Nanobody edits against a nucleotidyltransferase domain-containing protein

The target is a nucleotidyltransferase domain-containing protein from Micrococcaceae.

Target sequence: MGSPKWREQPIQVTLFGSAARREMRHDSDIDLLFIVADGVGDQLYEAISDLAIDAYRLTGNDVRPMVYEVAEVHPAPIFDSIGREGVHIFGDSHWLSRQLNALTTPSLMPT

Starting nanobody, numbered sequentially: QVQLVESGGGLVQPGGSLRLSCVASGFTLSDYRINWFRQAPGKEREFVAGVAADSGRPYYADSVKGRFTVSRDDAKNTVYLQMNSLKPEDTGVYYCKRWDNNYGLILWGQGTQVTVSS

Modelled complex:
Amino acid sequence: MGSPKWREQPIQVTLFGSAARREMRHDSDIDLLFIVADGVGDQLYEAISDLAIDAYRLTGNDVRPMVYEVAEVHPAPIFDSIGREGVHIFGDSHWLSRQLNALTTPSLMPT
Amino acid sequence: QVQLVESGGGLVQPGGSLRLSCVASGFTLSDYRINWFRQAPGKEREFVAGVAADSGRPYYADSVKGRFTVSRDDAKNTVYLQMNSLKPEDTGVYYCKRWDNNYGLILWGQGTQVTVSS
């Protein structure tokens, strides 16, 4: 993910779901959130797909790389759950929480 | 069983227009974000336009904003790319792509050739 190649990088990668809660079973999915820029190039999607395949080969569990472009992020129970229980993997560990706060909270700094 | 099929490409003069179609089979297209990419000879594929799964909101690469319009017809399970004011630099093979969050799988169409030449 942090390759020095020309490829675009995710803004944030976070593990969530049963793996993040340390409640995994043999048949559990590994859930990864990827936040990426709007209109990101196809090479990043291919890299994420390859990562999911490689992680399956290493672990034996299906990997769900749930990719959201910035414009798609909105208040939803899944993002609240990730904010509480997510395990940071790559990028800006606070991007999601800041974006959700900006979308749901009026200015807290009145003059 | 699942597939995307692009059509509508062709040869057009600069300033002309083309409408591309991306027809989905084996899945409900509106459940997924769909992107258009293009590839010119000797170049990497580049993003052109997208349509969001939930809202159907379109978004565009800077190089095509104002000239291209993406739309979705749910009844026909089809995404369209209306290309106006075409330029020689728009020449390439145009592909539609689906990303599946549940499996991390990319589905590409076969592509349709667009050639803009005087």

Every structure and binding outcome here is a computational prediction, not a measurement.

Q: Is the binder edit p.Arg57Pro/p.Asn101Lys predicted to be enhancing, neutral or detrimental?

A: Strongly detrimental. In the baseline (the best design so far), Arg57 in CDR2 and Asn101 in CDR3 hydrogen-bond to the target's backbone at Ala71 and Val67, respectively. The variant has no reliable pose, perhaps partly because proline cannot donate a hydrogen bond. Both edits are dropped.

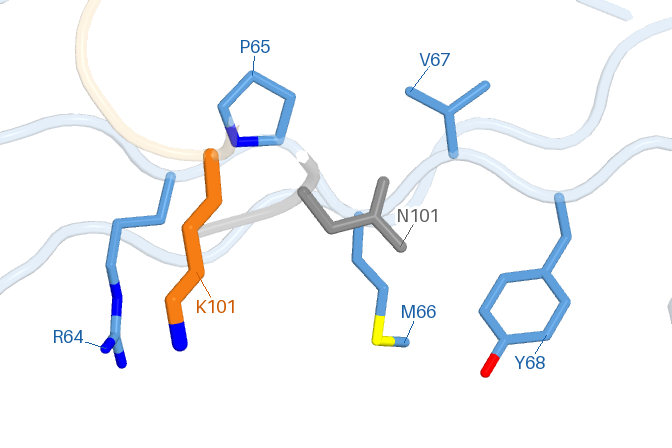
Binder edit p.Asn101Lys, old side chain gray and new orange, with target residues including Met66 and Val67 in blue. These views use one predicted model apiece and draw its polar contacts as dashes; the text counts only contacts that most of the models share.

Q: Does p.Lys97Gln/p.Leu105Ala affect predicted binding?

A: It seems to: binding weakens greatly, and the baseline stays. In CDR3, Lys97 only grazes target Tyr45 and Leu105 has no lasting contact, so the contacts do not explain why the variant cannot be placed with confidence.

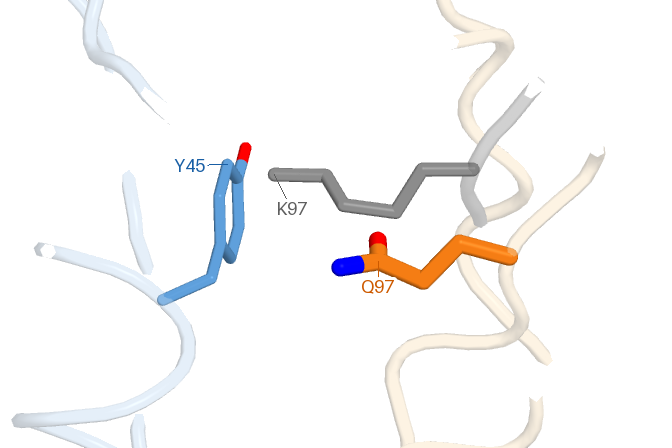
Edit p.Lys97Gln beside target Tyr45.

Q: Which direction does predicted binding move with p.Lys97Arg/p.Gly104Asn?

A: Upward, making this the new baseline. Arg97 forms salt bridges with target Asp42 and Glu69, hydrogen-bonds to the Val40 backbone and rests against Tyr45. Arginine's broad, charged tip plausibly spans acids that lysine did not reach. Binder Asn104, also in CDR3, keeps glycine's backbone hydrogen bond to target Ser49 and adds packing against Ser49 and Pro65. The gain, which neither edit can claim alone, comes despite binder Arg33 losing its salt bridge to target Glu69 and binder Trp99 losing some packing.

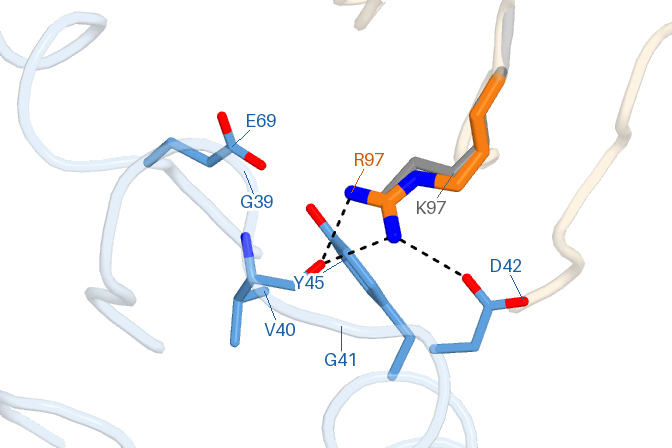
Edit p.Lys97Arg with target Val40, Asp42, Tyr45 and Glu69.

Q: Categorise p.Arg33Tyr/p.Ala52Glu: is it expected to be affinity-enhancing, affinity-reducing or affinity-neutral?

A: Sharply affinity-reducing, with no dependable pose, so the baseline holds. Binder Arg33 in CDR1 hydrogen-bonds to target Tyr45 and the Val67 backbone and pairs with Glu72, which binder Ala52 in CDR2 also touches. Removing a positive charge and adding a negative one beside that glutamate probably causes repulsion.

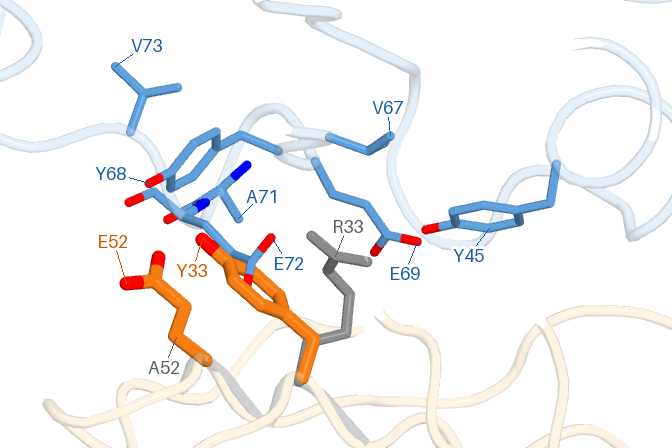
Edits p.Arg33Tyr/p.Ala52Glu with target Tyr45, Val67, Glu69 and Glu72.

Q: How does predicted affinity change with p.Tyr59Thr/p.Asn101Phe?

A: It falls steeply, and neither edit is kept. Binder Tyr59 in CDR2 lies against target Asp38, Ala71 and Glu72 and hydrogen-bonds to Glu69. Threonine may be too short for this, while phenylalanine lacks the amide with which binder Asn101 could bond to the target's backbone. No trustworthy pose emerges.

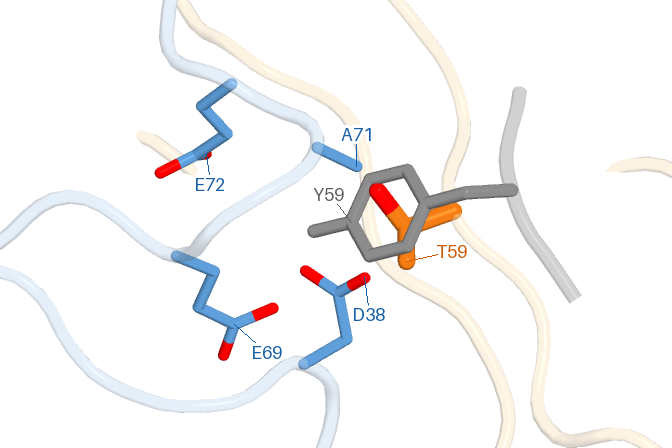
Edit p.Tyr59Thr with target Asp38, Glu69, Ala71 and Glu72.

Q: What is the predicted effect of p.Arg97Lys/p.Asn104Glu on binding?

A: Very negative; the baseline is unchanged. Binder Arg97 is lost from beside target Asp42 and Glu69, and an acid replaces binder Asn104 next to target Ser49 and Pro65. The pose becomes uncertain. Since the starting design docks with Lys97, the glutamate probably contributes.

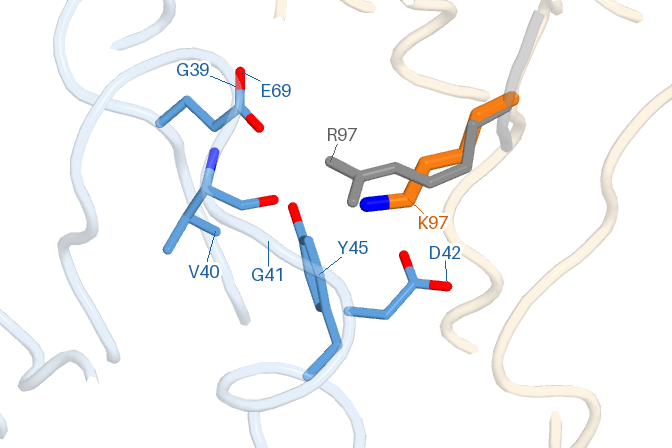
Edit p.Arg97Lys with target Val40, Asp42 and Glu69.

Q: Classify the predicted effect of p.Arg33Lys/p.Tyr59Ser/p.Arg97Gly: enhancing, neutral or detrimental?

A: Severely detrimental, and all are discarded. Each of the original binder residues contacts target Glu69. Serine and glycine remove much of that surface, and lysine offers fewer hydrogen bonds than arginine, which may explain why no clear pose survives.

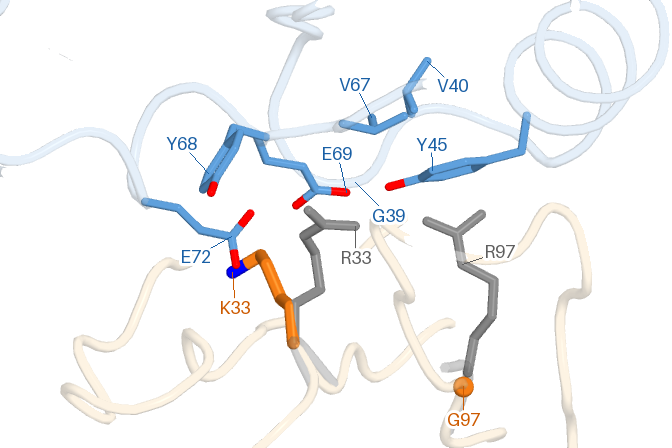
Edits p.Arg33Lys/p.Arg97Gly with target Val40, Tyr45, Glu69 and Glu72.

Q: Is p.Asn35Ser/p.Arg57Ser expected to affect binding?

A: It seems to: binding weakens, and the baseline remains. Binder Asn35 in CDR1 hydrogen-bonds to target Glu69, whereas Ser35 bonds to Glu72. Binder Ser57, probably too short, loses the bond to the target's Ala71 backbone. The pose shifts, and binder Arg33 trades its contacts with target Tyr45 and its packing against Glu69 and Glu72 for packing against Tyr68.

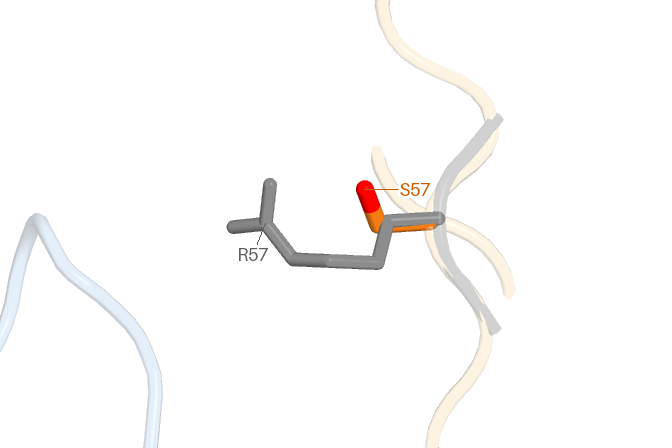
Edit p.Arg57Ser, with no target residue near enough to draw.

Q: Which way does modelled binding move with p.Tyr59Trp/p.Asn104Phe?

A: Far downward, so the baseline stands. Tryptophan lacks the hydroxyl that binder Tyr59 can offer target Glu69, and a rigid ring at binder position 104 may fit poorly by target Ser49 and Pro65. Without a credible pose, both explanations are tentative.

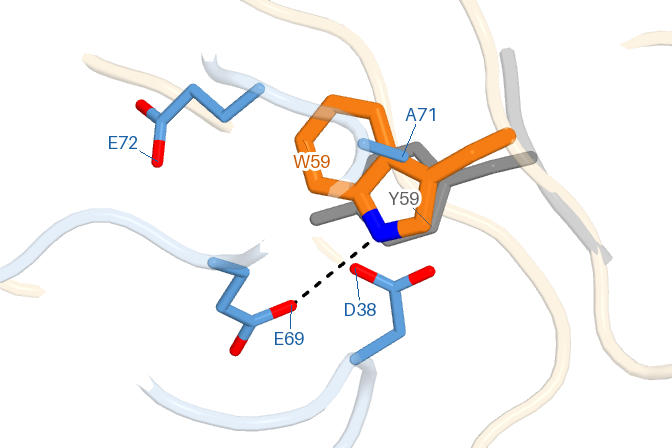
Edit p.Tyr59Trp with target Asp38, Glu69 and Glu72.

Q: Is p.Asn35Met/p.Tyr59Val predicted to be affinity-enhancing, affinity-reducing or affinity-neutral?

A: Strongly affinity-reducing, and not carried forward. Binder Asn35 and Tyr59 both hydrogen-bond to target Glu69. Their nonpolar replacements would leave its carboxylate short of partners, a plausible reason the binder finds no convincing position.

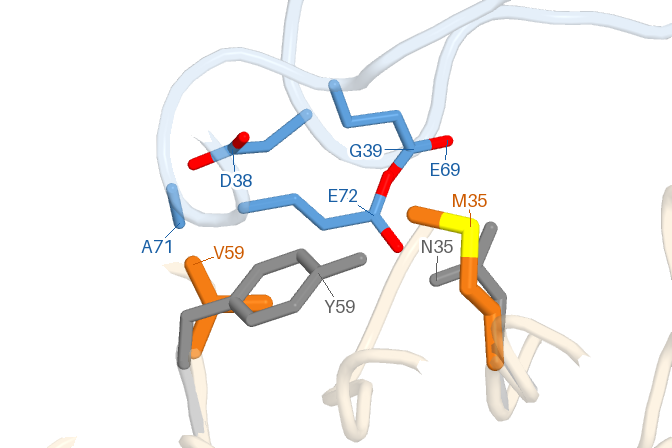
Edits p.Asn35Met/p.Tyr59Val with target Asp38, Glu69 and Glu72.

Q: Describe the change in predicted affinity from p.Arg57Pro/p.Asn101Arg/p.Ile106Thr.

A: It plunges, leaving the baseline in place. The binder residues that bond to the target's backbone at Ala71 and Val67 are again replaced, and Ile106 in CDR3, which lies against target Asp42 and Tyr45, becomes smaller and more polar. With the pose unresolved, no single edit can be blamed.

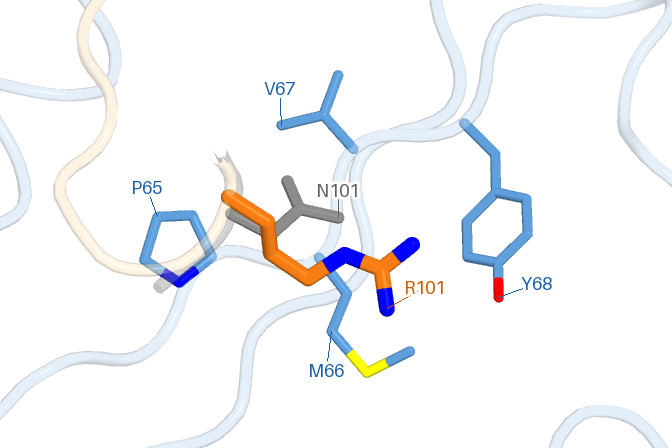
Edit p.Asn101Arg with target Pro65, Met66, Val67 and Tyr68.

Q: What is the predicted effect of p.Arg57Lys/p.Asn104Met/p.Ile106Leu?

A: Positive. This becomes the baseline. Binder Lys57 preserves the bond to the target's Ala71 backbone, and binder Leu106 packs against target Asp42 and Tyr45 as isoleucine did. Binder Met104 gives up the hydrogen bond to target Ser49 but extends its packing from Ser49 and Pro65 to the target's Ala52. A flexible, nonpolar chain may suit that patch, although its contribution is not isolated.

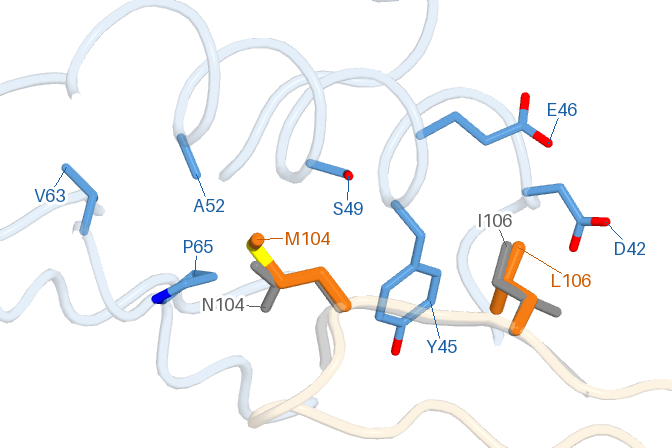
Edits p.Asn104Met/p.Ile106Leu with target Tyr45, Ser49, Ala52 and Pro65.

Q: Is p.Tyr59Leu/p.Arg97Leu expected to be enhancing, neutral or detrimental?

A: Highly detrimental; the baseline is retained. Leucine can reproduce neither binder Tyr59's hydrogen bond to target Glu69 nor binder Arg97's salt bridges to target Asp42 and Glu69. Unpartnered acids may be why the docking becomes unreliable.

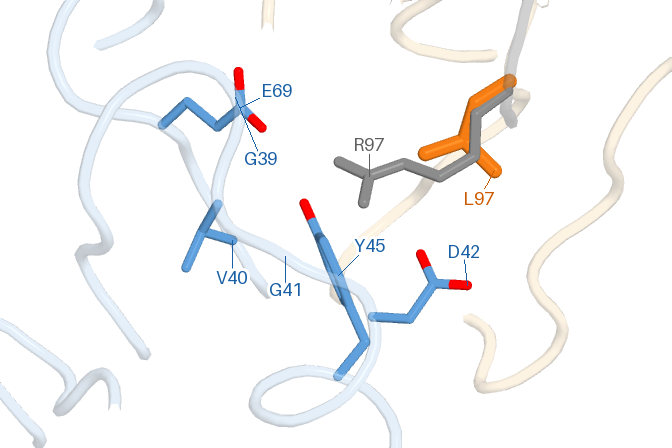
Edit p.Arg97Leu with target Asp42, Tyr45 and Glu69.

Q: Does p.Asn35Leu/p.Arg97Glu/p.Asn101Ala alter predicted binding?

A: It seems to: binding weakens drastically, no firm pose is found, and the edits are dropped. Binder Glu97 would probably repel target Asp42 and Glu69. The other edits remove the asparagines that bond to target Glu69 and the Val67 backbone.

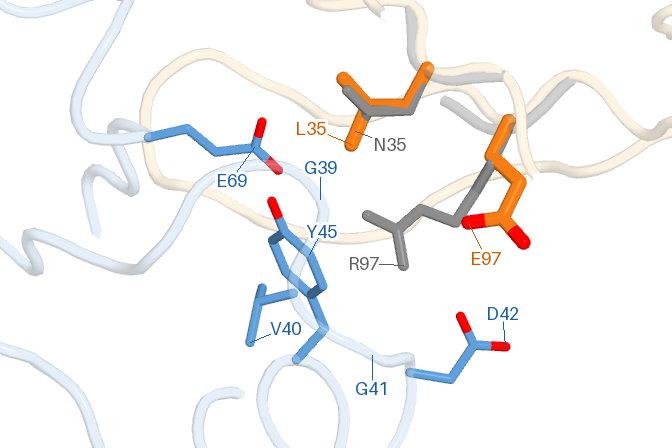
Edits p.Asn35Leu/p.Arg97Glu with target Asp42 and Glu69.

Q: Which direction does computed binding take with p.Arg33Tyr/p.Arg97Leu/p.Leu106Glu?

A: Steeply downward, so the baseline continues. The arginines paired with target Asp42, Glu69 and Glu72 disappear, and an acid replaces binder Leu106 beside target Asp42. Charge mismatch is a likely reason the pose cannot be settled.

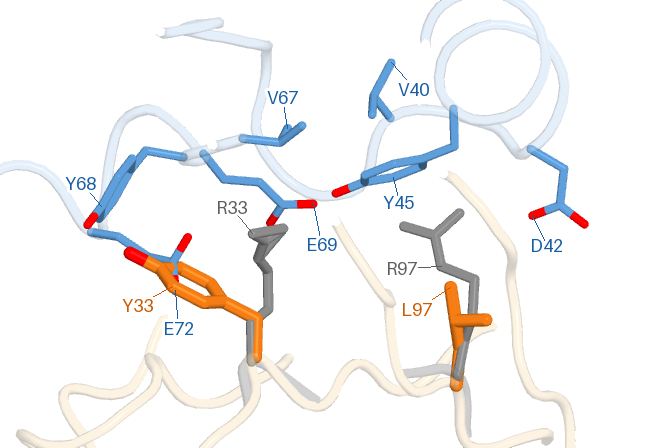
Edits p.Arg33Tyr/p.Arg97Leu with target Asp42, Tyr45, Glu69 and Glu72.

Q: Categorise the prediction for p.Ala52Gly/p.Arg97Lys: affinity-enhancing, affinity-reducing or affinity-neutral?

A: Affinity-reducing, and not adopted. Binder Lys97 keeps the salt bridge to target Asp42 but loses Glu69, Val40 and Tyr45, suggesting that charge alone cannot replace arginine. Binder Gly52 only brushes target Glu72, where alanine packed, and binder Lys57 loses its bond to target Ala71.

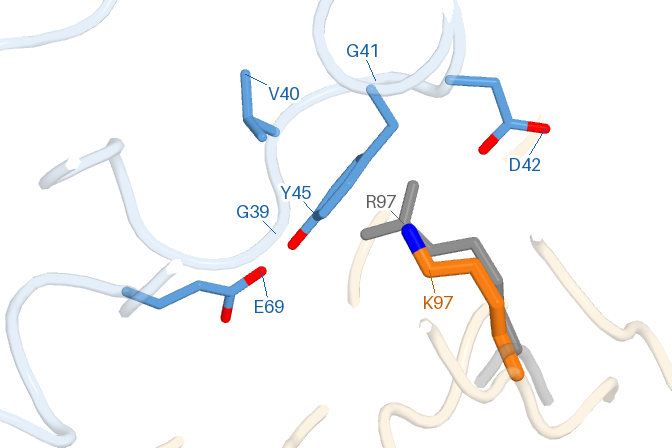
Edit p.Arg97Lys with target Val40, Asp42, Tyr45 and Glu69.

Q: What happens to predicted affinity with p.Arg97Lys/p.Leu106Trp?

A: It falls sharply, and the baseline stays. Binder Lys97 again retains only target Asp42. Binder Trp106 still packs against target Tyr45 and now hydrogen-bonds to Asp42, but the binder's framework Trp108 loses its own bond to that acid, and binder Arg33 loses its bond to target Val67. The bulky ring may disturb its neighbours.

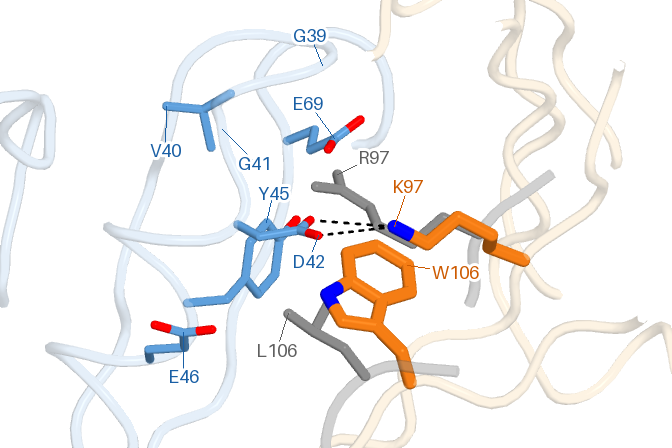
Edits p.Arg97Lys/p.Leu106Trp with target Asp42, Tyr45 and Glu69.

Q: What effect is p.Arg33Tyr/p.Asn35Pro/p.Tyr59Phe predicted to have on binding?

A: Strongly negative, and the edits are rejected. The binder adopts a different pose, probably because these side chains lose the groups that engaged target Glu69 and Glu72. Binder Tyr33 and Phe59 now meet target Pro75, Ala76 and Pro77, while binder Pro35 skims target His74.

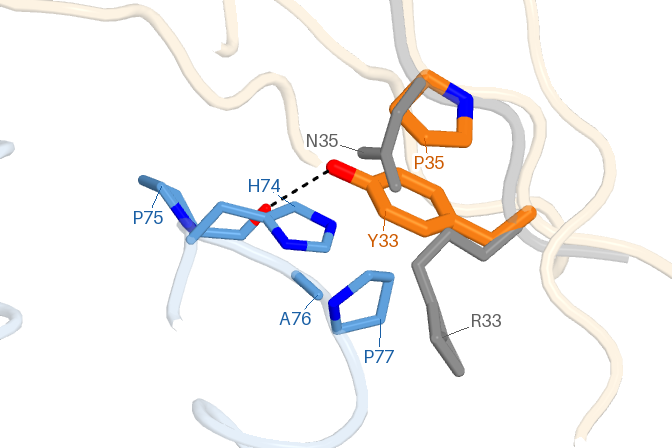
Edits p.Arg33Tyr/p.Asn35Pro with target His74, Pro75, Ala76 and Pro77.

The best design overall carries p.Arg57Lys/p.Lys97Arg/p.Gly104Met/p.Ile106Leu. It has a confidently modelled interface and is predicted to bind far better than the start.

Final sequence: QVQLVESGGGLVQPGGSLRLSCVASGFTLSDYRINWFRQAPGKEREFVAGVAADSGKPYYADSVKGRFTVSRDDAKNTVYLQMNSLKPEDTGVYYCRRWDNNYMLLLWGQGTQVTVSS

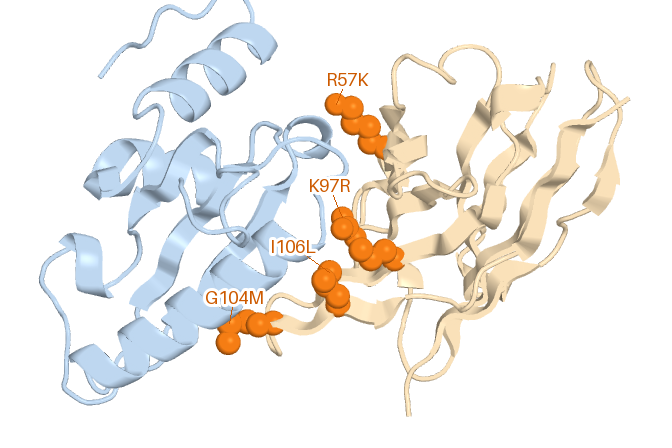
The final complex, with the target pale blue, the binder pale orange and side chains that differ from the start as orange spheres.

The predictions favor a binder that supplies positive charges and hydrogen-bond donors to target Asp42, Glu69 and Glu72. Binder Arg97 bridges the first two, Arg33 pairs with the third, and Asn35 and Tyr59 bond to Glu69. They also favor donors for the target's backbone: a long, basic side chain at binder position 57 for Ala71, and asparagine at 101 for Val67.

Around these bonds, the favored packing places binder Met104 against target Ser49, Ala52 and Pro65, binder Leu106 and Trp99 against target Tyr45, and binder Ala52 against target Glu72. The unedited framework residues Phe37, Phe47 and Trp108 cover the target's Asp38 to Asp42 stretch.

Because edits came in combinations, individual preferences remain inferences. The predictions argue against adding acids at binder positions 52, 97, 104 or 106, placing bulky rings at 101, 104 or 106, putting proline at 35 or 57, and stripping away the polar partners of target Glu69.